# Side-chain swaps in a nanobody against a SnoaL-like domain-containing protein

The target, a SnoaL-like domain-containing protein: MPSTTDSATVLTGMYAAEAEYLAAGGPGEASFDLLAPFFAPDVELHQADALPYGGTWRGHQGMTQFFLMMGEAWESFDMVEQEFLATGETAVVLTQVRARARATGRELSFPILQAITVKDGRITEVRPFYWDTRAIAEVCAVPTPTD

The starting nanobody, numbered sequentially along its chain: QVQLQESGGGLVQPGGSLRLSCAASGFIFEFRRMYWVRQAPEKGLEWVSTIGPVRGTTTYKDSVKGRFTVSRDNAKNTLYLQMNSLKPEDAAQYYCAKPKRWFTKEGELLDDGLYRGQGTQVTVSS

Structure prediction before any mutation:
Amino acid sequence: MPSTTDSATVLTGMYAAEAEYLAAGGPGEASFDLLAPFFAPDVELHQADALPYGGTWRGHQGMTQFFLMMGEAWESFDMVEQEFLATGETAVVLTQVRARARATGRELSFPILQAITVKDGRITEVRPFYWDTRAIAEVCAVPTPTD
Amino acid sequence: QVQLQESGGGLVQPGGSLRLSCAASGFIFEFRRMYWVRQAPEKGLEWVSTIGPVRGTTTYKDSVKGRFTVSRDNAKNTLYLQMNSLKPEDAAQYYCAKPKRWFTKEGELLDDGLYRGQGTQVTVSS
Repeated sequence: MPSTTDSATVLTGMYAAEAEYLAAGGPGEASFDLLAPFFAPDVELHQADALPYGGTWRGHQGMTQFFLMMGEAWESFDMVEQEFLATGETAVVLTQVRARARATGRELSFPILQAITVKDGRITEVRPFYWDTRAIAEVCAVPTPTD
Repeated sequence: QVQLQESGGGLVQPGGSLRLSCAASGFIFEFRRMYWVRQAPEKGLEWVSTIGPVRGTTTYKDSVKGRFTVSRDNAKNTLYLQMNSLKPEDAAQYYCAKPKRWFTKEGELLDDGLYRGQGTQVTVSS
């Protein structure tokens, strides 16, 4: 199957569009049409369960709800550095984040490693992995699950 | 485009009450954290209260806690501020507000980073 757009190109475009979307007010104010070209209609985002925005987010409406939950967890969220470790149908991206949690006012810096699958020029699946989900849950004041 | 229109200000005696309203349009109101801010003559913009979208969690400047209550009616796209036990130091132009960006600048809710309306004047005099 010929690829008309490689994953690095799609993701670079998506990150630029994401920055524009969030700068223009995000969910409910900016149009998701800014992001729609980069995401399959059935895209799945699999977030770590321990996070305030944990679980699986599906489709463009799911992505909108995900951004809404991110804004409830974080007052600020800066991607300080990004490095593509692998490309192809599934890209691997290491992102360094600095963020401030609304619930505690505390700042945390942490890496996110993401496996991102691109098919037919669109993102179909995003699987972020975190070094320390407990640290994130603590600054966001997420209750600790019981055993 | 975001439009915010405040109303309900007026002249009141110390100890009196007023209820401010803010009609909102141009965004999905129920998604957004909303703020009340105020500005007295020759002073900077001062944060008064915040109400969140999820659960509607409220927070207040210490000097107004117990006297002011922020609320929202998402079906009517309207933000409210009930002000009781008003003091002369509460006199100001009151604005409802929201940030222009999804993620705000670290620790700062100021200046040209907010949408706000024309405001409504609250005057407290004996």

All structures and binding outcomes here were predicted by computation, and none was measured in an experiment.

## Trial 1: R101D and T104F

In the binder's CDR3 loop, R101D replaced an arginine resting against target A23, and T104F replaced a threonine whose backbone hydrogen-bonded to that of target E75. Predicted affinity fell. No reliable pose emerged, and the two swaps' effects could not be separated in this trial.

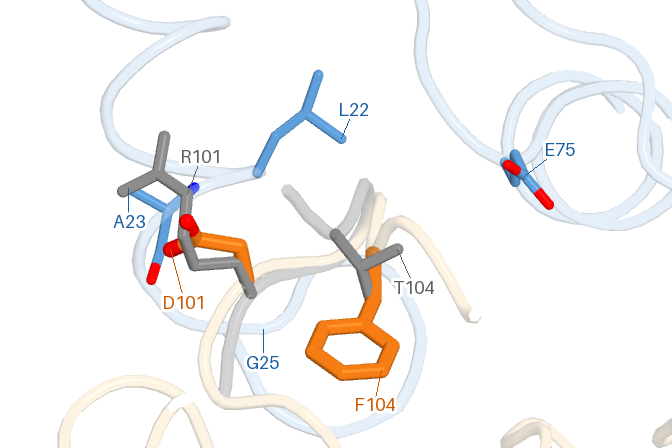
R101D and T104F near target L22, A23, G25 and E75, with old side chains gray, new ones orange and target residues blue. In every panel, a dashed line is a polar contact in that particular model; a bond that most other predictions lack is treated as absent in the text.

## Trial 2: W102F

W102F changed a CDR3 tryptophan that touched target L22, G25, G26, P27, F67, L68 and G71 and hydrogen-bonded to the backbones of L22 and F67. The swap lowered predicted affinity and left the pose uncertain. Phenylalanine is smaller and lacks the ring NH, so it probably could neither fill the site nor bond to F67.

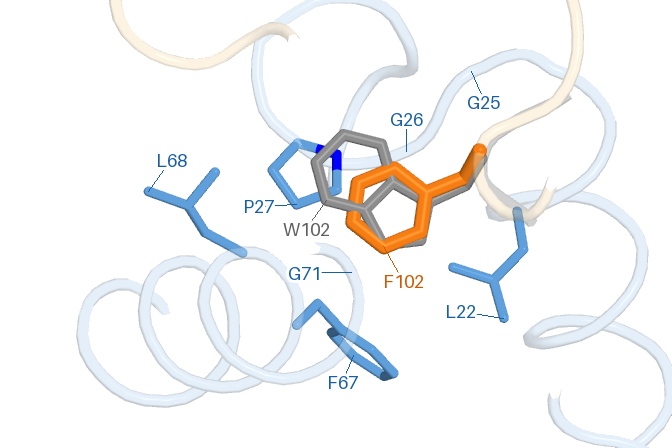
W102F among target L22, G25, P27, F67 and L68.

## Trial 3: R33H and Y35E

R33H and Y35E altered CDR1, where the arginine formed a salt bridge with target E72 and lay against target R102, which the tyrosine only grazed. Predicted affinity dropped, and the binder could not be placed reliably. Losing the salt bridge may have contributed, though neither swap was isolated.

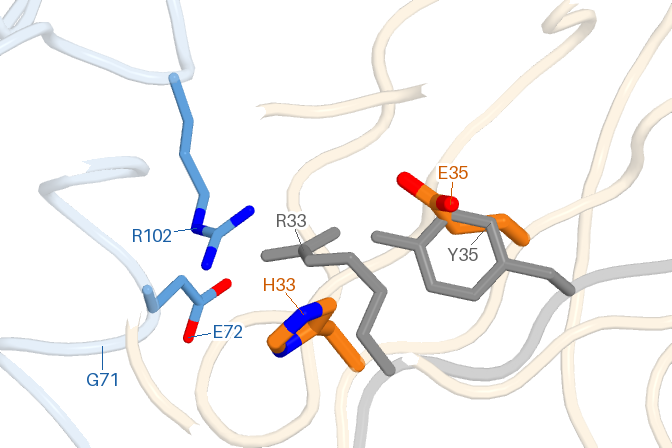
R33H and Y35E near target G71, E72 and R102.

## Trial 4: F103A

F103A removed a CDR3 ring nestled among target L22, M70, W74, S76 and F77. Predicted affinity fell sharply, with no dependable pose. A methyl group presumably left this largely hydrophobic patch uncovered.

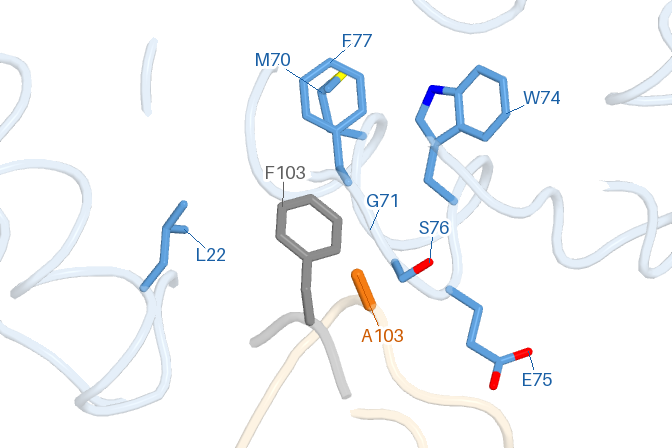
F103A, laid onto the earlier design's pose, with target L22, M70, W74, S76 and F77.

## Trial 5: T104F

T104F alone replaced the binder threonine that shared a backbone hydrogen bond with target E75. Predicted affinity rose, making this the best design so far. Phenylalanine kept the same bond, so the contacts did not explain the gain. The result pointed to R101D as the likely liability in trial 1.

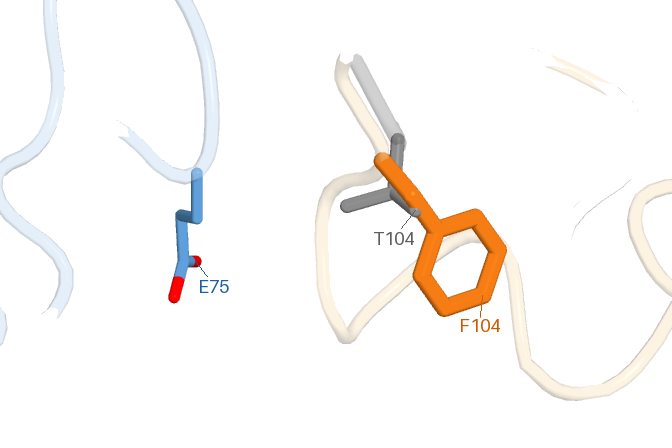
T104F beside target E75.

## Trial 6: I28Q, P53Y and K105R

I28Q changed a CDR1 residue touching target G28 and bonded to it backbone to backbone. P53Y replaced a CDR2 proline against target E72, and K105R replaced a CDR3 lysine that met target S76 and paired with target D78. Together they raised predicted affinity, and all three were carried forward.

Binder Q28 preserved the old contacts, while R105 lay against the like-charged target R100. Binder Y53 leaned on target L68 and E72, hydrogen-bonded to both their backbones, and bonded to E72 through its own backbone too. That made tyrosine a plausible contributor, but the trial could not assign credit.

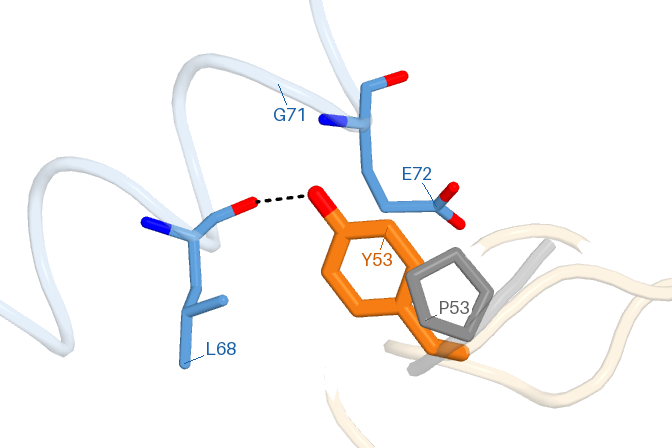
P53Y with target L68, G71 and E72.

## Trial 7: F31L and K98Y

F31L replaced a CDR1 ring lying on target P27, G28 and L68, and K98Y replaced a CDR3 lysine salt-bridged to target E29. A large fall in predicted affinity followed, without a trustworthy pose. Loss of the flat ring, the charge pair or both could have been responsible.

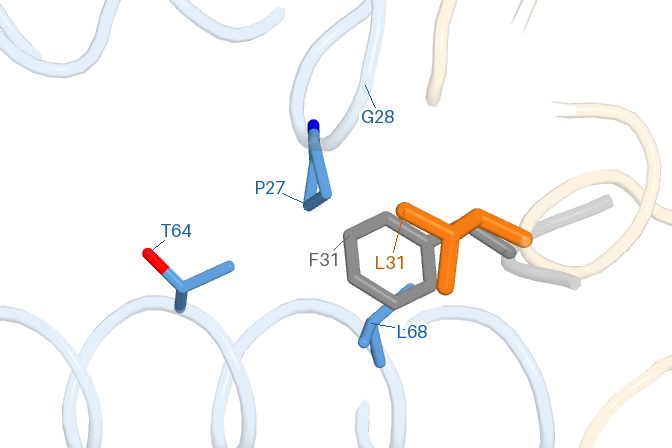
F31L near target P27, G28, T64 and L68.

## Trial 8: Y53M, F103M and F104D

Y53M changed the binder's tyrosine on target L68 and E72, and F103M its ring against target L22 and W74 through F77. F104D changed a residue now touching target R102, with backbone bonds to it and to E75. Predicted affinity fell steeply, and the pose was unresolved. Removing three aromatic rings probably cost too much packing, in unknown shares.

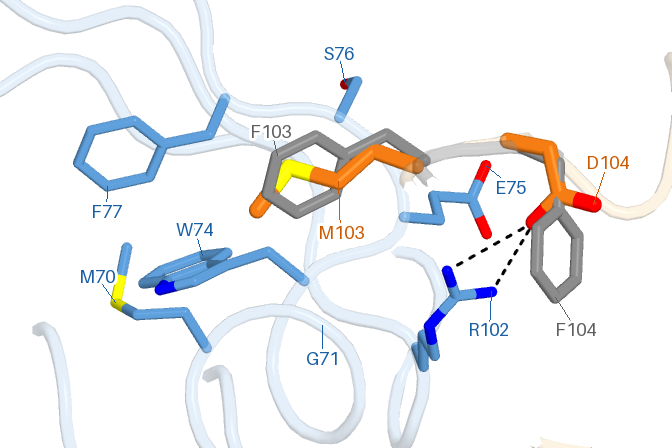
F103M and F104D with target M70, W74, E75, S76, F77 and R102.

## Trial 9: Y53A

Y53A trimmed only the CDR2 tyrosine that gripped target L68 and E72. Predicted affinity dropped sharply. Alanine scarcely reached E72, and neighboring binder V54 lost its backbone bond to that residue. Added contacts at binder W102 apparently could not compensate, suggesting that the tyrosine's packing and hydrogen bonding mattered.

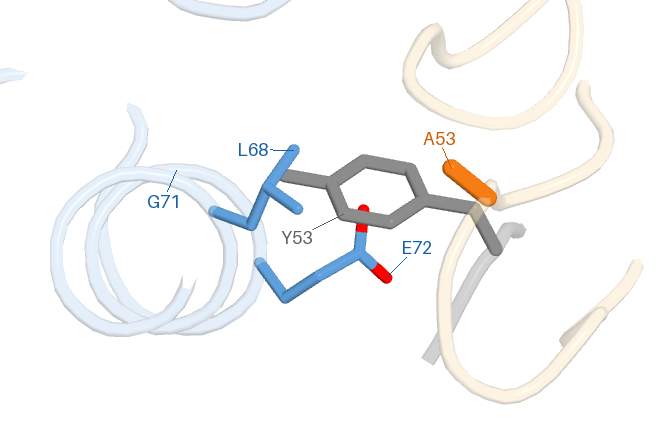
Y53A beside target L68, G71 and E72.

## Trial 10: F27Q and Y53N

F27Q replaced a CDR1 ring touching target E29, while Y53N replaced the tyrosine on target L68 and E72. The pair greatly lowered predicted affinity and gave no reliable pose. Asparagine can hydrogen-bond but may have lacked tyrosine's reach, and F27Q could also have contributed.

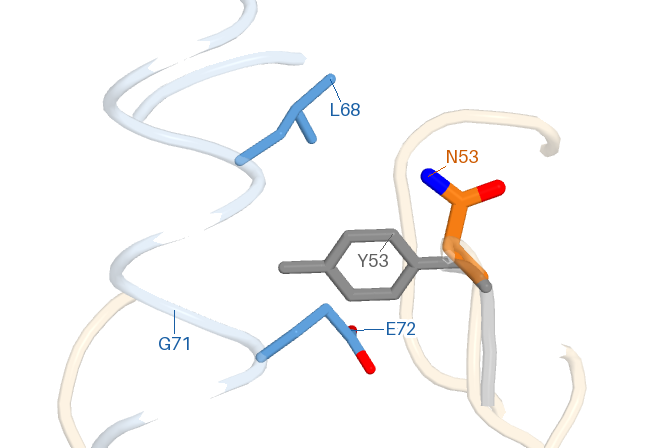
Y53N near target L68, G71 and E72.

## Trial 11: G52L

G52L added a side chain to a CDR2 glycine that only brushed target E72. Predicted affinity fell a long way, and no convincing pose remained. Leucine may have crowded the loop or disturbed a backbone shape that glycine allowed.

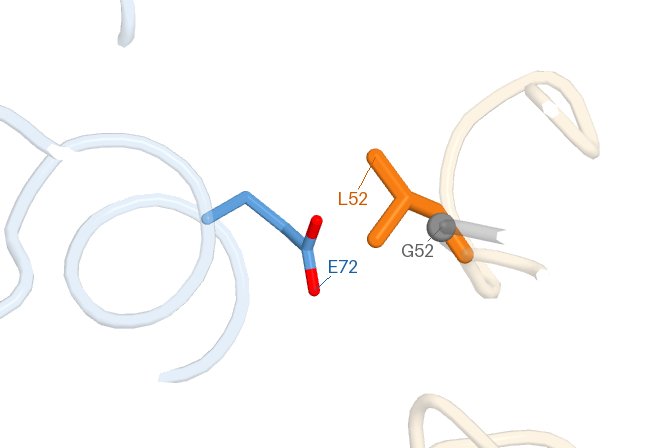
G52L beside target E72.

## Trial 12: R33D

R33D reversed the charge of the binder arginine that paired with target E72 while lying against the positive target R102. Predicted affinity went down. Aspartate formed a salt bridge with R102 but gave up E72, and binder R32 and V54 each lost hydrogen bonding. Relieving the repulsion seemingly did not repay the loss of arginine's fit.

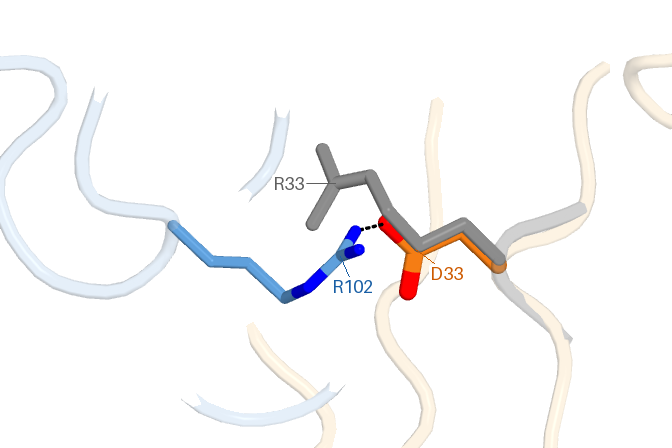
R33D near target R102, with the old binder laid onto the new pose.

## Trial 13: Y53N and E106K

Y53N, at the binder's contact with target L68 and E72, came with E106K, which replaced a CDR3 glutamate salt-bridged to target R102. Predicted affinity fell heavily, leaving the binder's placement uncertain. Both the missing ring and a new positive charge near R102 were possible causes.

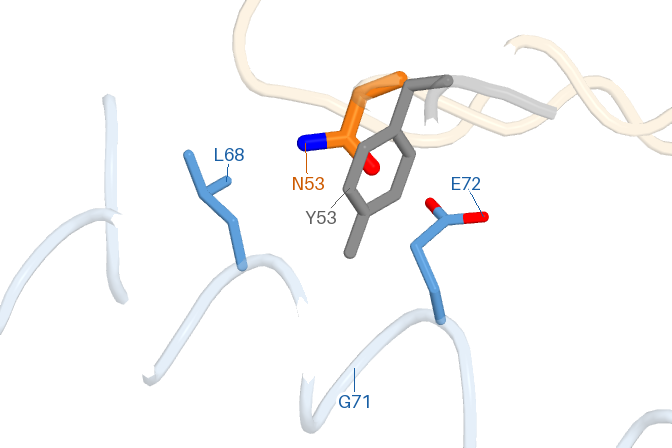
Y53N with target L68, G71 and E72.

## Trial 14: R33K

R33K kept the positive charge of the binder residue touching target E72 and R102. The fall in predicted affinity was large, and no pose could be trusted. Since lysine fared worse than aspartate, charge alone could not explain this position. Arginine's flat, hydrogen-bonding guanidinium group may have been what suited it.

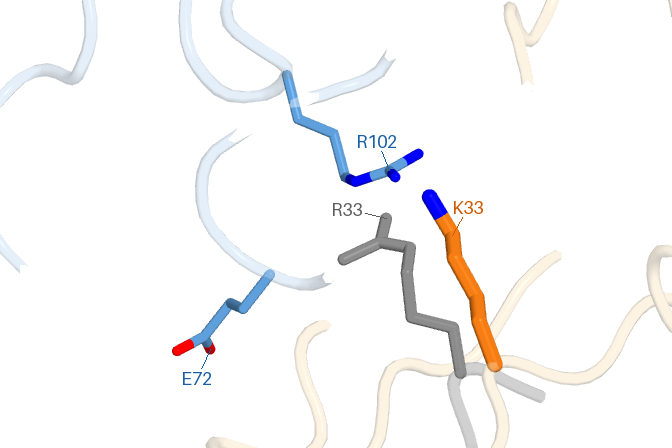
R33K with target E72 and R102.

## Trial 15: R32K and R55F

R32K changed a CDR1 arginine that paired with target E29 and hydrogen-bonded to the backbones of target G25 and P27. R55F changed a CDR2 arginine touching target P143. Predicted affinity rose, and both swaps joined the best design so far.

Binder K32 retained the arginine's contacts, while F55 only skimmed target E72. Binder R101 regained target A23, and W102 regained target G25 and its backbone bond to L22, although some other contacts lapsed. CDR3 may have settled better, but neither swap could be credited alone.

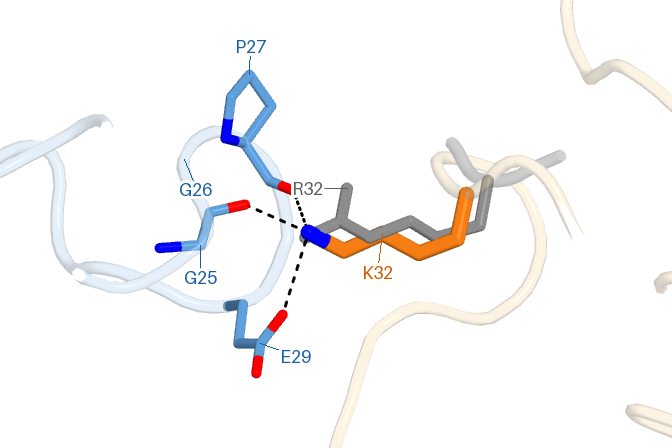
R32K near target G25, G26, P27 and E29.

## Trial 16: G52N

G52N put a polar side chain on the binder glycine at the fringe of target E72. Predicted affinity plunged, with no credible pose. Polar and hydrophobic replacements had now fared alike, suggesting a need for glycine's small size or backbone freedom.

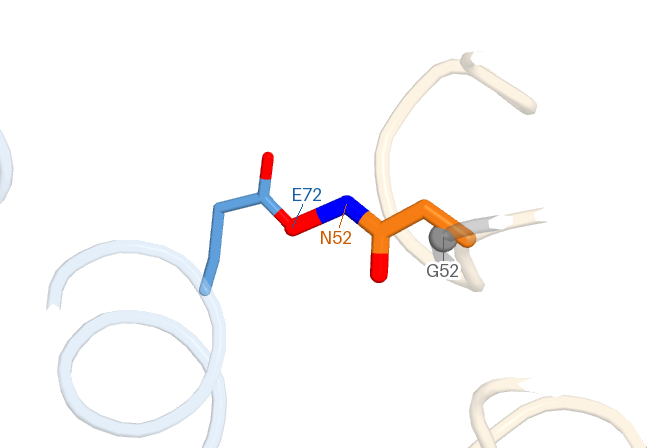
G52N beside target E72.

## Trial 17: R105K

R105K restored the starting lysine in place of a CDR3 arginine that touched target E75 and S76 and sat near target R100. Predicted affinity rose, and the swap was kept. The lysine made no lasting target contact, but binder Y35 gained a hydrogen bond to target R102 as F104 lost one, and F104 settled against E75. Less repulsion from R100 may have helped.

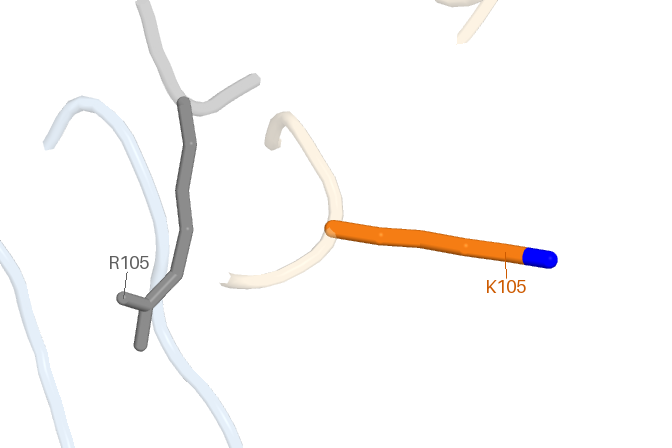
R105K, with the old binder laid onto the new pose and no target residue close enough to be drawn.

## Trial 18: F31Y, Y53A and W102F

F31Y changed the binder's ring on target P27, G28 and L68, Y53A its tyrosine on target L68 and E72, and W102F its tryptophan between target L22 and F67. Predicted affinity fell sharply.

Binder Y31 kept its packing and added hydrogen bonds to target Q61 and Q65. However, A53 held only a backbone bond to target E72, and F102 lost the tryptophan's hydrogen bonds and its contact with target G26, F67 and L68. In line with trials 2 and 9, those losses probably dominated, leaving the value of F31Y unknown.

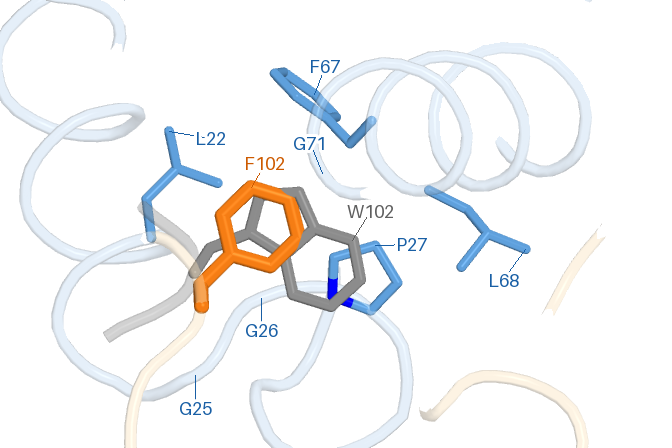
W102F with target L22, G25, G26, P27, F67, L68 and G71.

## The overall best design

The design from trial 17 ranked highest, with predicted affinity far above the start and a confidently modelled interface. It carried I28Q, R32K, P53Y, R55F and T104F.

Its sequence: QVQLQESGGGLVQPGGSLRLSCAASGFQFEFKRMYWVRQAPEKGLEWVSTIGYVFGTTTYKDSVKGRFTVSRDNAKNTLYLQMNSLKPEDAAQYYCAKPKRWFFKEGELLDDGLYRGQGTQVTVSS

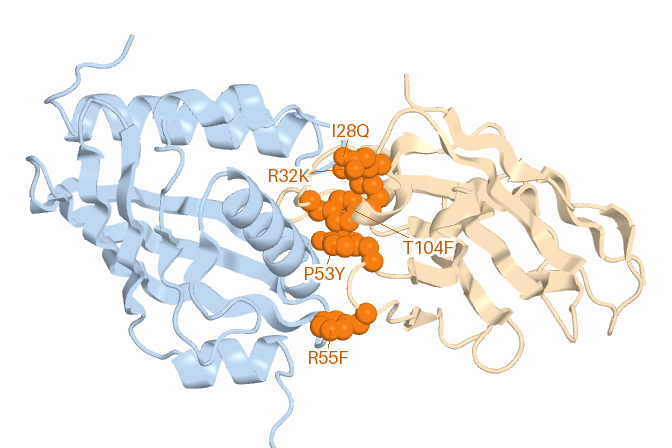
The whole final complex, with the target pale blue, the binder pale orange and side chains that differ from the start as orange spheres.

## What this target wants from a binder

The predictions favored three large aromatic side chains on the binder. W102 spanned the target's G25–P27 loop and the helix bearing F67, F103 covered the patch around target M70 and W74, and Y53 lay on target L68 and E72. At 53 and 102, the preferred rings could also hydrogen-bond to the target's backbone. Phenylalanine was favored over threonine at binder position 104, for unclear reasons.

Around this core, the favored design set positive side chains against target glutamates: K32 and K98 against E29, and R33 against E72. Binder position 32 accommodated arginine or lysine, whereas 33 preferred arginine to everything else tried, and 105 preferred lysine to arginine.

The predictions argued against shrinking the aromatic anchors, adding a side chain at binder G52 or, probably, placing an acid at binder position 101. Binder F31, Y35, K98 and E106 also looked worth keeping, though they were only ever changed alongside other swaps.